The target is a recombinase from an Actinomycetota bacterium.

Target sequence: MDPRARNDQLSFEGRHVRPGHKRCPRCTGIKPLADFVRNRSRPDGHGTYCLPCNAARNREYVQRKHGGYSHYRLMQKYGIGRSGVDAMIEVQGGLCPICEKRPAVHVDHDHRTGRVREILCELCNGTLGAFRDDPAIIAKAITYLEAHRATD

Starting binder: MLTLEEKIERLRELVDAADSPRIAREYEYHMAVVRHIARGGDPQSQRDAEQTFEFFSGQIRDLIRAEAAQ

The predicted pose of the binder on its target:
Amino acid sequence: MDPRARNDQLSFEGRHVRPGHKRCPRCTGIKPLADFVRNRSRPDGHGTYCLPCNAARNREYVQRKHGGYSHYRLMQKYGIGRSGVDAMIEVQGGLCPICEKRPAVHVDHDHRTGRVREILCELCNGTLGAFRDDPAIIAKAITYLEAHRATD
Amino acid sequence: MLTLEEKIERLRELVDAADSPRIAREYEYHMAVVRHIARGGDPQSQRDAEQTFEFFSGQIRDLIRAEAAQ
């Protein structure tokens, strides 16, 4: 039995989830699928948490990853405080601005100048590093993919 | 003494004069962050928003100077 294929079968007495809706396990709210993080690997195309709860989880993850740093340490490391990082994550809807799917967890900055950019997921952050943060290399990768793309 | 919103609008004048889509995009994102912090409404949120504004304003002014020097 594939548990993912039976998500709406987890309803309990008086709490059945209507078609096209999903319960967020963090806030317990039943919401339309559009209010959930997109995830193509799931049978319903959406992740476990609603967008607001996903943003909250990502803020908590960022705090834990940076060792629960005080406002002062965050200012020293990234040049902005915890309220700034939290606000950036909120403005982004909790999502990486590149892939628009994975959680925003990594403060991104220009390593030459120290300029703070946005909050990326770990995958996109690592991918920029693999391309040496160089738009010219990334453009060549786009050209390569386009040259080998099947129509639609 | 300028309010936070007046400071944001004055920075916008410099951004508009720079006529750079890159700088305009950075301004819009960072000022949205500043305004989000300010919506907390309490004195600490206001202080945090002011501090965050000064930080991003500095970054934006640096970009303006860098593009003007090219």
């Amino acid at each position: 039995m594939d548990p993912r294929a039976r998500n709406d079968q987890l309803s309990f007495e008086g709490r059945h989830v209507r078609p096209g809706h999903k319960r967020c396990p963090r806030c317990t709210g039943i919401k339309p699928l559009a209010d959930f993080v997109r995830n193509r690997s799931r049978p319903d195309g959406h992740g476990t948490y609603c967008l607001p709860c996903n943003a909250a989880r990502n803020r908590e993850y960022v705090q834990r990853k940076h060792g629960g740093y005080s406002h002062y340490r965050l200012m020293q490391k990234y040049g902005i405080g915890r309220s700034g990082v939290d606000a950036m994550i909120e403005v982004q809807g909790g999502l990486c601005p590149i892939c628009e799917k994975r959680p925003a967890v990594h403060v991104d900055h220009d390593h030459r100048t120290g300029r703070v950019r946005e909050i990326l997921c770990e995958l996109c952050n690592g991918t920029l590093g693999a391309f040496r943060d160089d738009p010219a290399i990334i453009a060549k990768a786009i050209t390569y993919l386009e040259a080998h793309r099947a129509t639609d | 003494m300028l309010t936070l919103e007046e400071k944001i609008e004055r920075l916008r004048e410099l951004v508009d004069a720079a006529d750079s889509p890159r700088i305009a995009r950075e301004y819009e994102y960072h000022m949205a962050v500043v305004r989000h912090i300010a919506r907390g409404g309490d004195p600490q949120s206001q202080r945090d928003a002011e501090q965050t504004f000064e930080f991003f304003s500095g970054q934006i002014r640096d970009l303006i100077r860098a593009e003007a020097a090219q």

Every structure and binding outcome here is a computed prediction, and nothing has been measured.

When the binder's valine 33 and glutamine 59 both change to histidine, the predicted complex is far weaker. Val33 on helix 2 sits against the target's Ala87, Met88 and Val91, while Gln59 on helix 3 hydrogen bonds to the target backbone at Val116. The variant has no reliable placement. A larger, polar ring may suit Val33's hydrophobic patch poorly, but either mutation could be responsible. The starting binder remains the template, the best design so far.

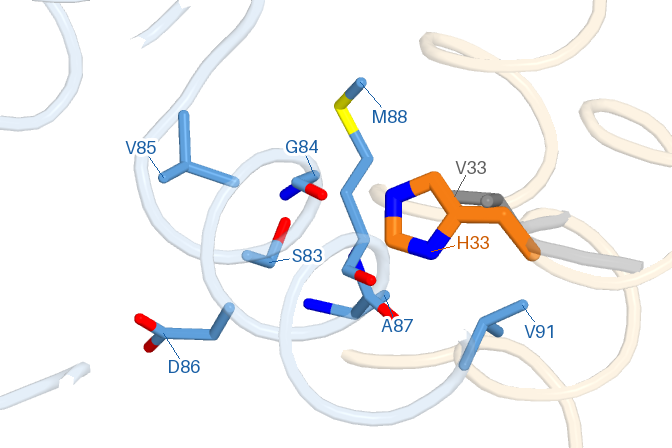
Valine 33 to histidine, laid onto the template's pose, with the old side chain gray, the new one orange and target residues including Ala87, Met88 and Val91 blue. These views use one predicted model apiece and draw its polar contacts as dashes; the text counts only contacts that most of the models share.

Given arginine 22 to valine and glutamine 51 to methionine, predicted binding stays about level. Val22 removes a positive charge near the target's Arg115 but makes no lasting contact. Gln51 only grazes the target's His71 and Met75, and Met51 just brushes Met75. Both positions seem peripheral, and neither mutation is kept.

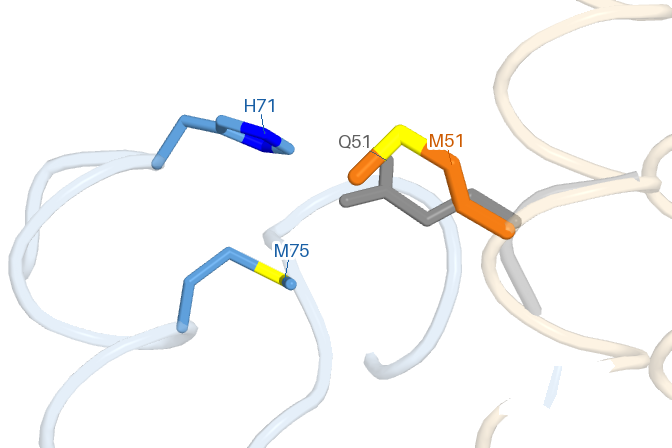
Glutamine 51 to methionine, near the target's His71 and Met75.

The design with tyrosine 29 to lysine and valine 33 to lysine is predicted to be severely impaired. Tyr29 lies against the target's Met88, Val91, Gln92 and Glu118 and hydrogen bonds to Gln92. With the lysines, no dependable arrangement emerges, plausibly because burying charges against the hydrophobic Met88 and Val91 is costly.

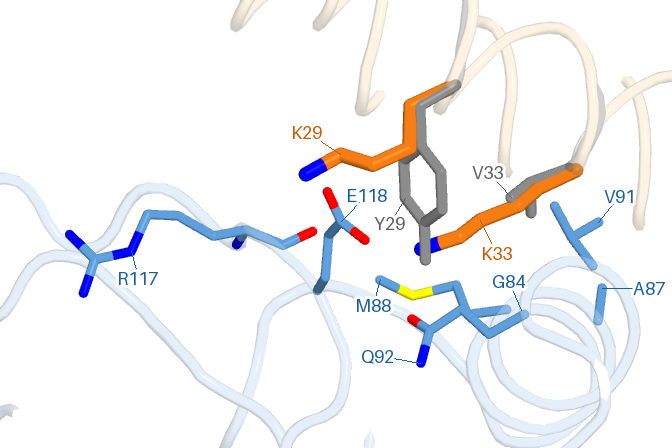
Tyrosine 29 and valine 33 to lysine, laid onto the template's pose beside the target's Met88, Val91 and Gln92.

Changing aspartate 48 to serine and glutamine 59 to glutamate hinders predicted binding. Asp48 normally hydrogen bonds to the target's Ser83, but the variant's contacts are uncertain. Serine may be too short to reach, and glutamate lacks the amide with which glutamine can donate a hydrogen bond to a backbone.

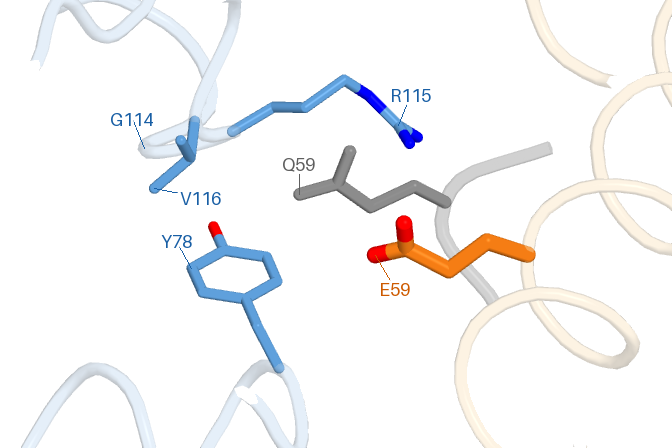
Glutamine 59 to glutamate, near the target's Arg115 and Val116.

When isoleucine 37 and glutamine 59 both become leucine, the modelled complex is weaker. Ile37 rests on the target's Ser83 and Ala87, and where the leucines would settle is unclear. Leucine changes the branching at position 37 and cannot make a side-chain hydrogen bond at 59, either of which could matter.

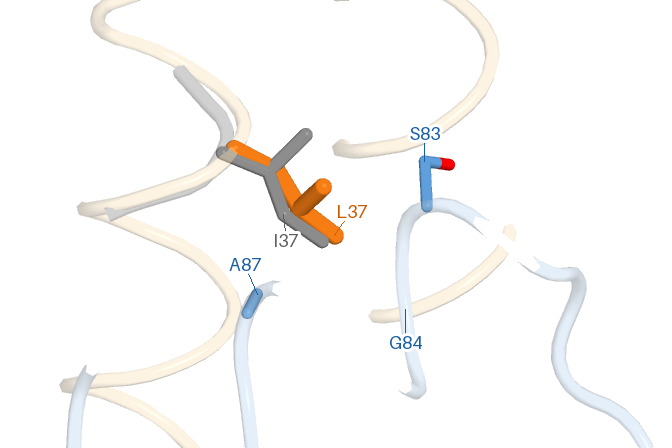
Isoleucine 37 to leucine, near the target's Ser83, Gly84 and Ala87.

With phenylalanine 55 to aspartate and glutamine 59 to valine, predicted binding drops sharply. Phe55, on helix 3, covers the target's loop residues Gly79, Ile80 and Val116. The variant finds no convincing fit, perhaps because it brings a charge to this nonpolar surface while also giving up Gln59's hydrogen bond.

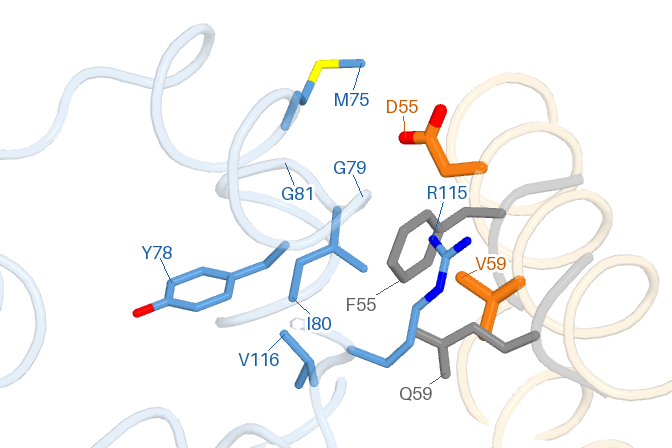
Phenylalanine 55 to aspartate and glutamine 59 to valine, near the target's Gly79, Ile80, Arg115 and Val116.

The phenylalanine 55 to leucine design has improved predicted binding. Leu55 keeps the contact with the target's Ile80 and lets go of Gly79 and Val116, while the binder's Ile37 gains a contact with the target's Gly84. A smaller hydrophobic side chain may let the helices settle more comfortably. This design becomes the template.

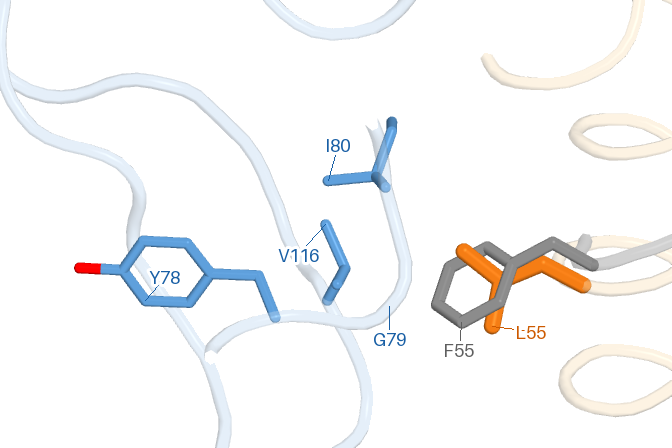
Phenylalanine 55 to leucine, near the target's Gly79, Ile80 and Val116.

For this binder, leucine 63 to glutamate is predicted to be roughly neutral. Leu63 only skims the target's Arg115, whereas Glu63 lies against it and forms a salt bridge. Competition from water may cancel the benefit of pairing these charges. The template keeps Leu63.

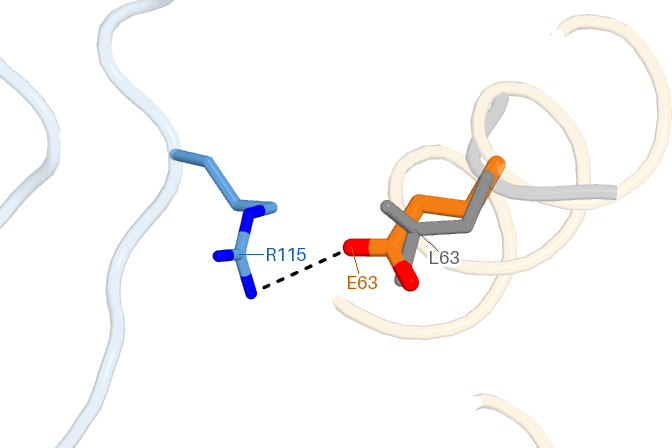
Leucine 63 to glutamate, beside the target's Arg115.

When alanine 32 to arginine and leucine 55 to tyrosine are introduced, the computed complex is weaker. Arg32 touches the target's Val91, as alanine does. Tyr55 reaches the target's Gly79, Ile80 and Val116 and hydrogen bonds to its backbone at Tyr78 and Gly114, but the binder's Ile37 loses the target's Gly84. A ring at 55 may hold the binder slightly away despite the new bonds, though the arginine could also contribute.

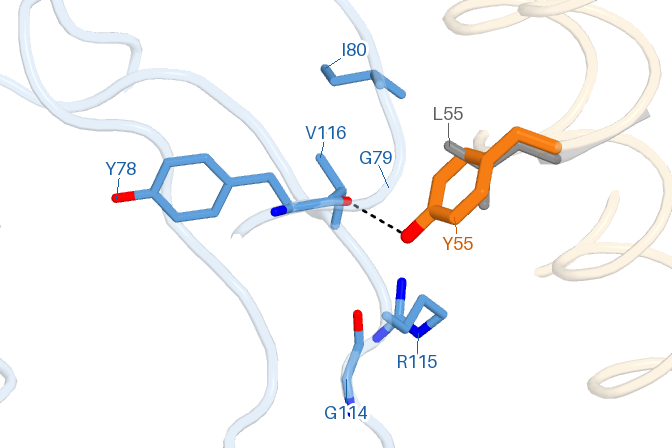
Leucine 55 to tyrosine, near the target's Tyr78, Ile80, Gly114 and Val116.

Given tyrosine 29 to tryptophan and leucine 55 to methionine, expected binding falls steeply. The template's packing around the target's Met88 and Ile80 gives way to an uncertain arrangement. Tryptophan may be too bulky for Tyr29's site, but its effect cannot be separated from the methionine's.

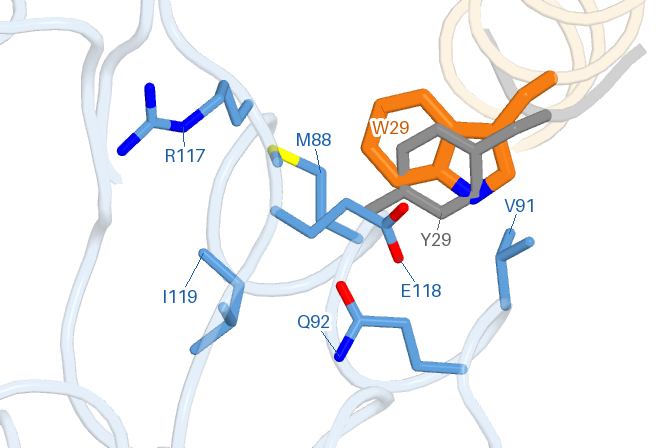
Tyrosine 29 to tryptophan, near the target's Met88, Val91, Gln92 and Glu118.

The design carrying tyrosine 29 to phenylalanine and histidine 36 to threonine is predicted to bind better. Phe29 keeps tyrosine's packing partners without the hydrogen bond to the target's Gln92, so the hydroxyl appears dispensable. His36 touches the target's Ala87 and Glu90; Thr36 touches only Ala87, and the binder's Arg39 now forms a salt bridge with Glu90, perhaps because it has more room. Either mutation could drive the gain, and both enter the template.

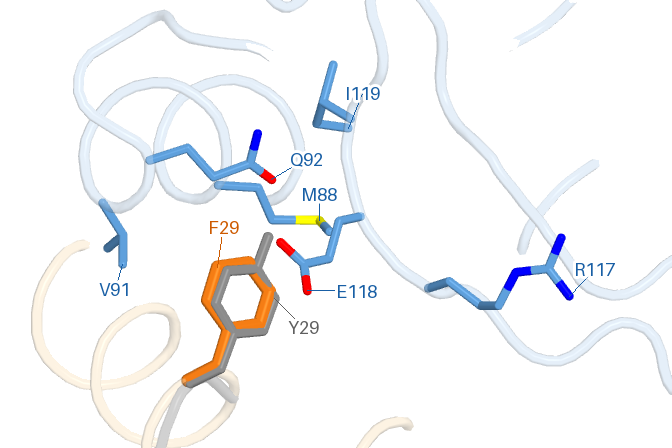
Tyrosine 29 to phenylalanine, near the target's Met88, Val91, Gln92 and Glu118.

Changing arginine 25 to valine and glutamine 59 to asparagine greatly hinders predicted binding. Neither residue at 25 holds a consistent contact here. Asn59 still touches the target's Arg115 but loses both the packing and the backbone hydrogen bond at Val116, suggesting that an amide one carbon shorter cannot reach.

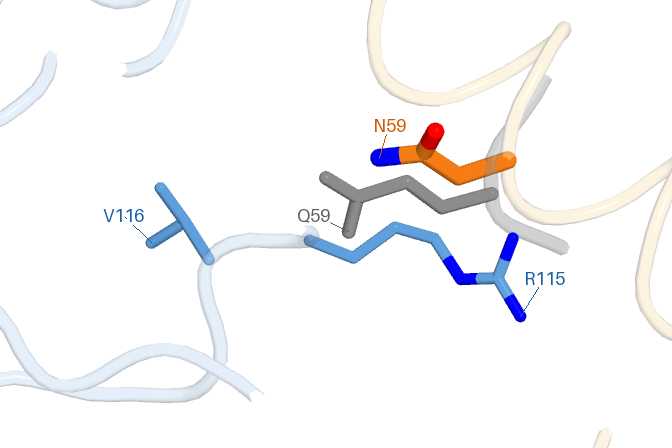
Glutamine 59 to asparagine, beside the target's Arg115 and Val116.

When arginine 25 becomes lysine and glutamine 59 becomes methionine, the predicted complex is weaker. Position 25 again has no regular partner. Met59 stays against the target's Arg115 but also loses Val116. Methionine has roughly glutamine's reach without its amide, so length alone seems insufficient.

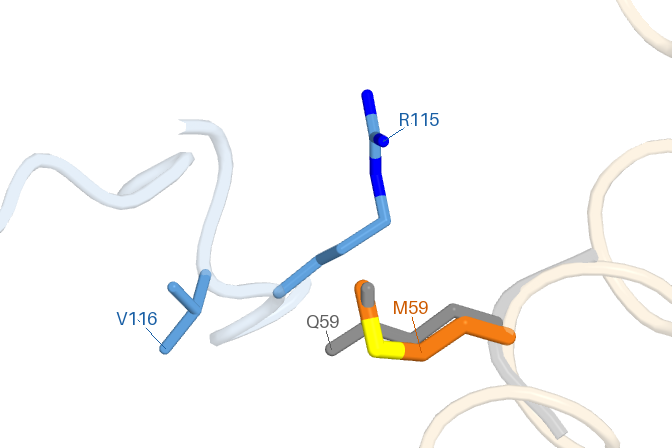
Glutamine 59 to methionine, beside the target's Arg115 and Val116.

With valine 33 to phenylalanine, modelled binding drops heavily. Valine nestles among the target's Ala87, Met88 and Val91, whereas the variant cannot be placed with any certainty. This lone mutation keeps the position hydrophobic, so size is the likely problem.

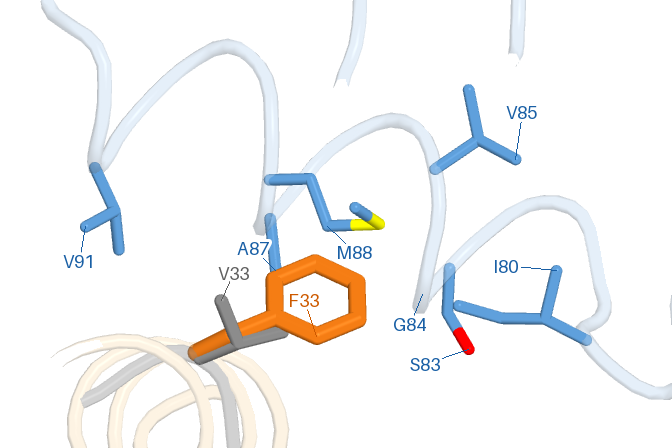
Valine 33 to phenylalanine, laid onto the template's pose beside the target's Ala87, Met88 and Val91.

The design with methionine 31 to arginine and leucine 55 to valine shows improved predicted binding. Neither residue at 31 engages the target consistently. Val55 holds on to the target's Ile80 and adds Gly79, while the binder's Leu63 now rests on the target's Arg115. This fits a preference for a compact side chain at 55, although Arg31 may help indirectly. Both mutations join the template.

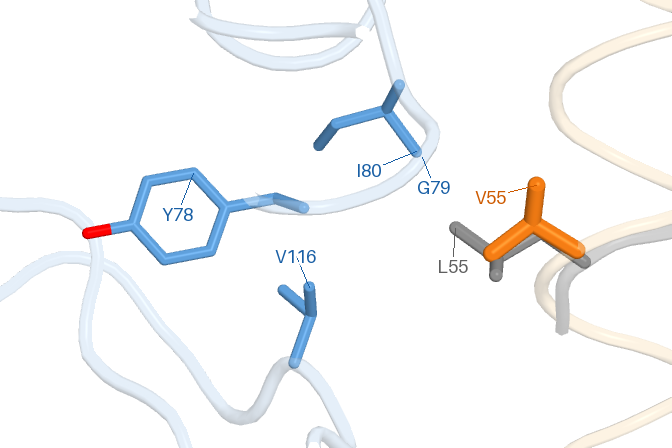
Leucine 55 to valine, near the target's Gly79 and Ile80.

For this binder, valine 33 to asparagine with glutamine 51 to methionine strongly hinders predicted binding. In the template, Val33 fills its hydrophobic patch and Gln51 leans on the target's Met75; the variant has no trustworthy placement. Since an earlier design tolerates Met51, the polar asparagine is the likelier cause.

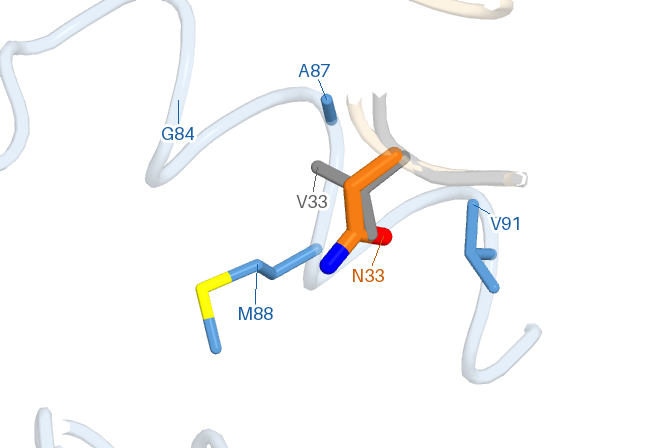
Valine 33 to asparagine, near the target's Ala87, Met88 and Val91.

The best design overall carries tyrosine 29 to phenylalanine, methionine 31 to arginine, histidine 36 to threonine and phenylalanine 55 to valine. It is predicted to bind far better than the starting binder, with a confidently modelled interface.

Final binder: MLTLEEKIERLRELVDAADSPRIAREYEFHRAVVRTIARGGDPQSQRDAEQTFEVFSGQIRDLIRAEAAQ

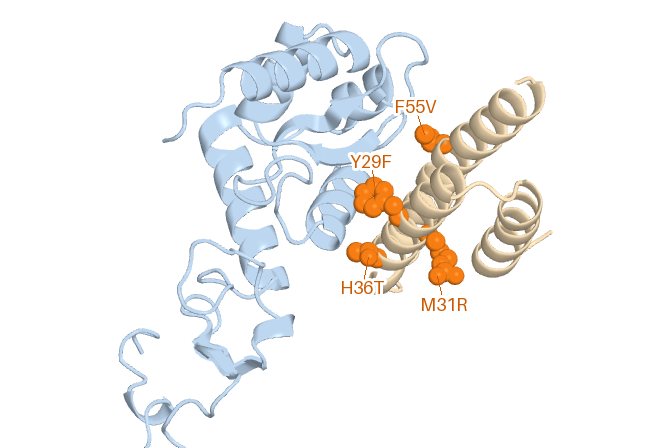
The final complex, with the target pale blue, the binder pale orange and the side chains that differ from the start as orange spheres.

Against this target, the predictions favor a closely fitted hydrophobic center on the binder's helix 2. Phenylalanine at 29 and valine at 33 cover the target's Met88 and Val91, with Ala32, Thr36 and Ile37 extending the binder's contact along the same target helix. On helix 3, they favor a compact hydrophobic residue at 55, leucine or valine, against the target's Ile80, and glutamine at 59 to hydrogen bond to the target backbone at Val116.

Polar contacts surround this center. The binder's Asp48 hydrogen bonds to the target's Ser83, and in the final model its Arg25, Glu26 and Arg39 pair with the target's Glu118, Arg115 and Glu90, respectively, though no design isolates their value. The predictions argue against bulk or polarity at 33 and, on the evidence of paired mutations, against lysine or tryptophan at 29, aspartate or tyrosine at 55, and replacing Gln59. An extra hydrogen bond or salt bridge does not by itself assure better predicted binding, and fit appears to matter more.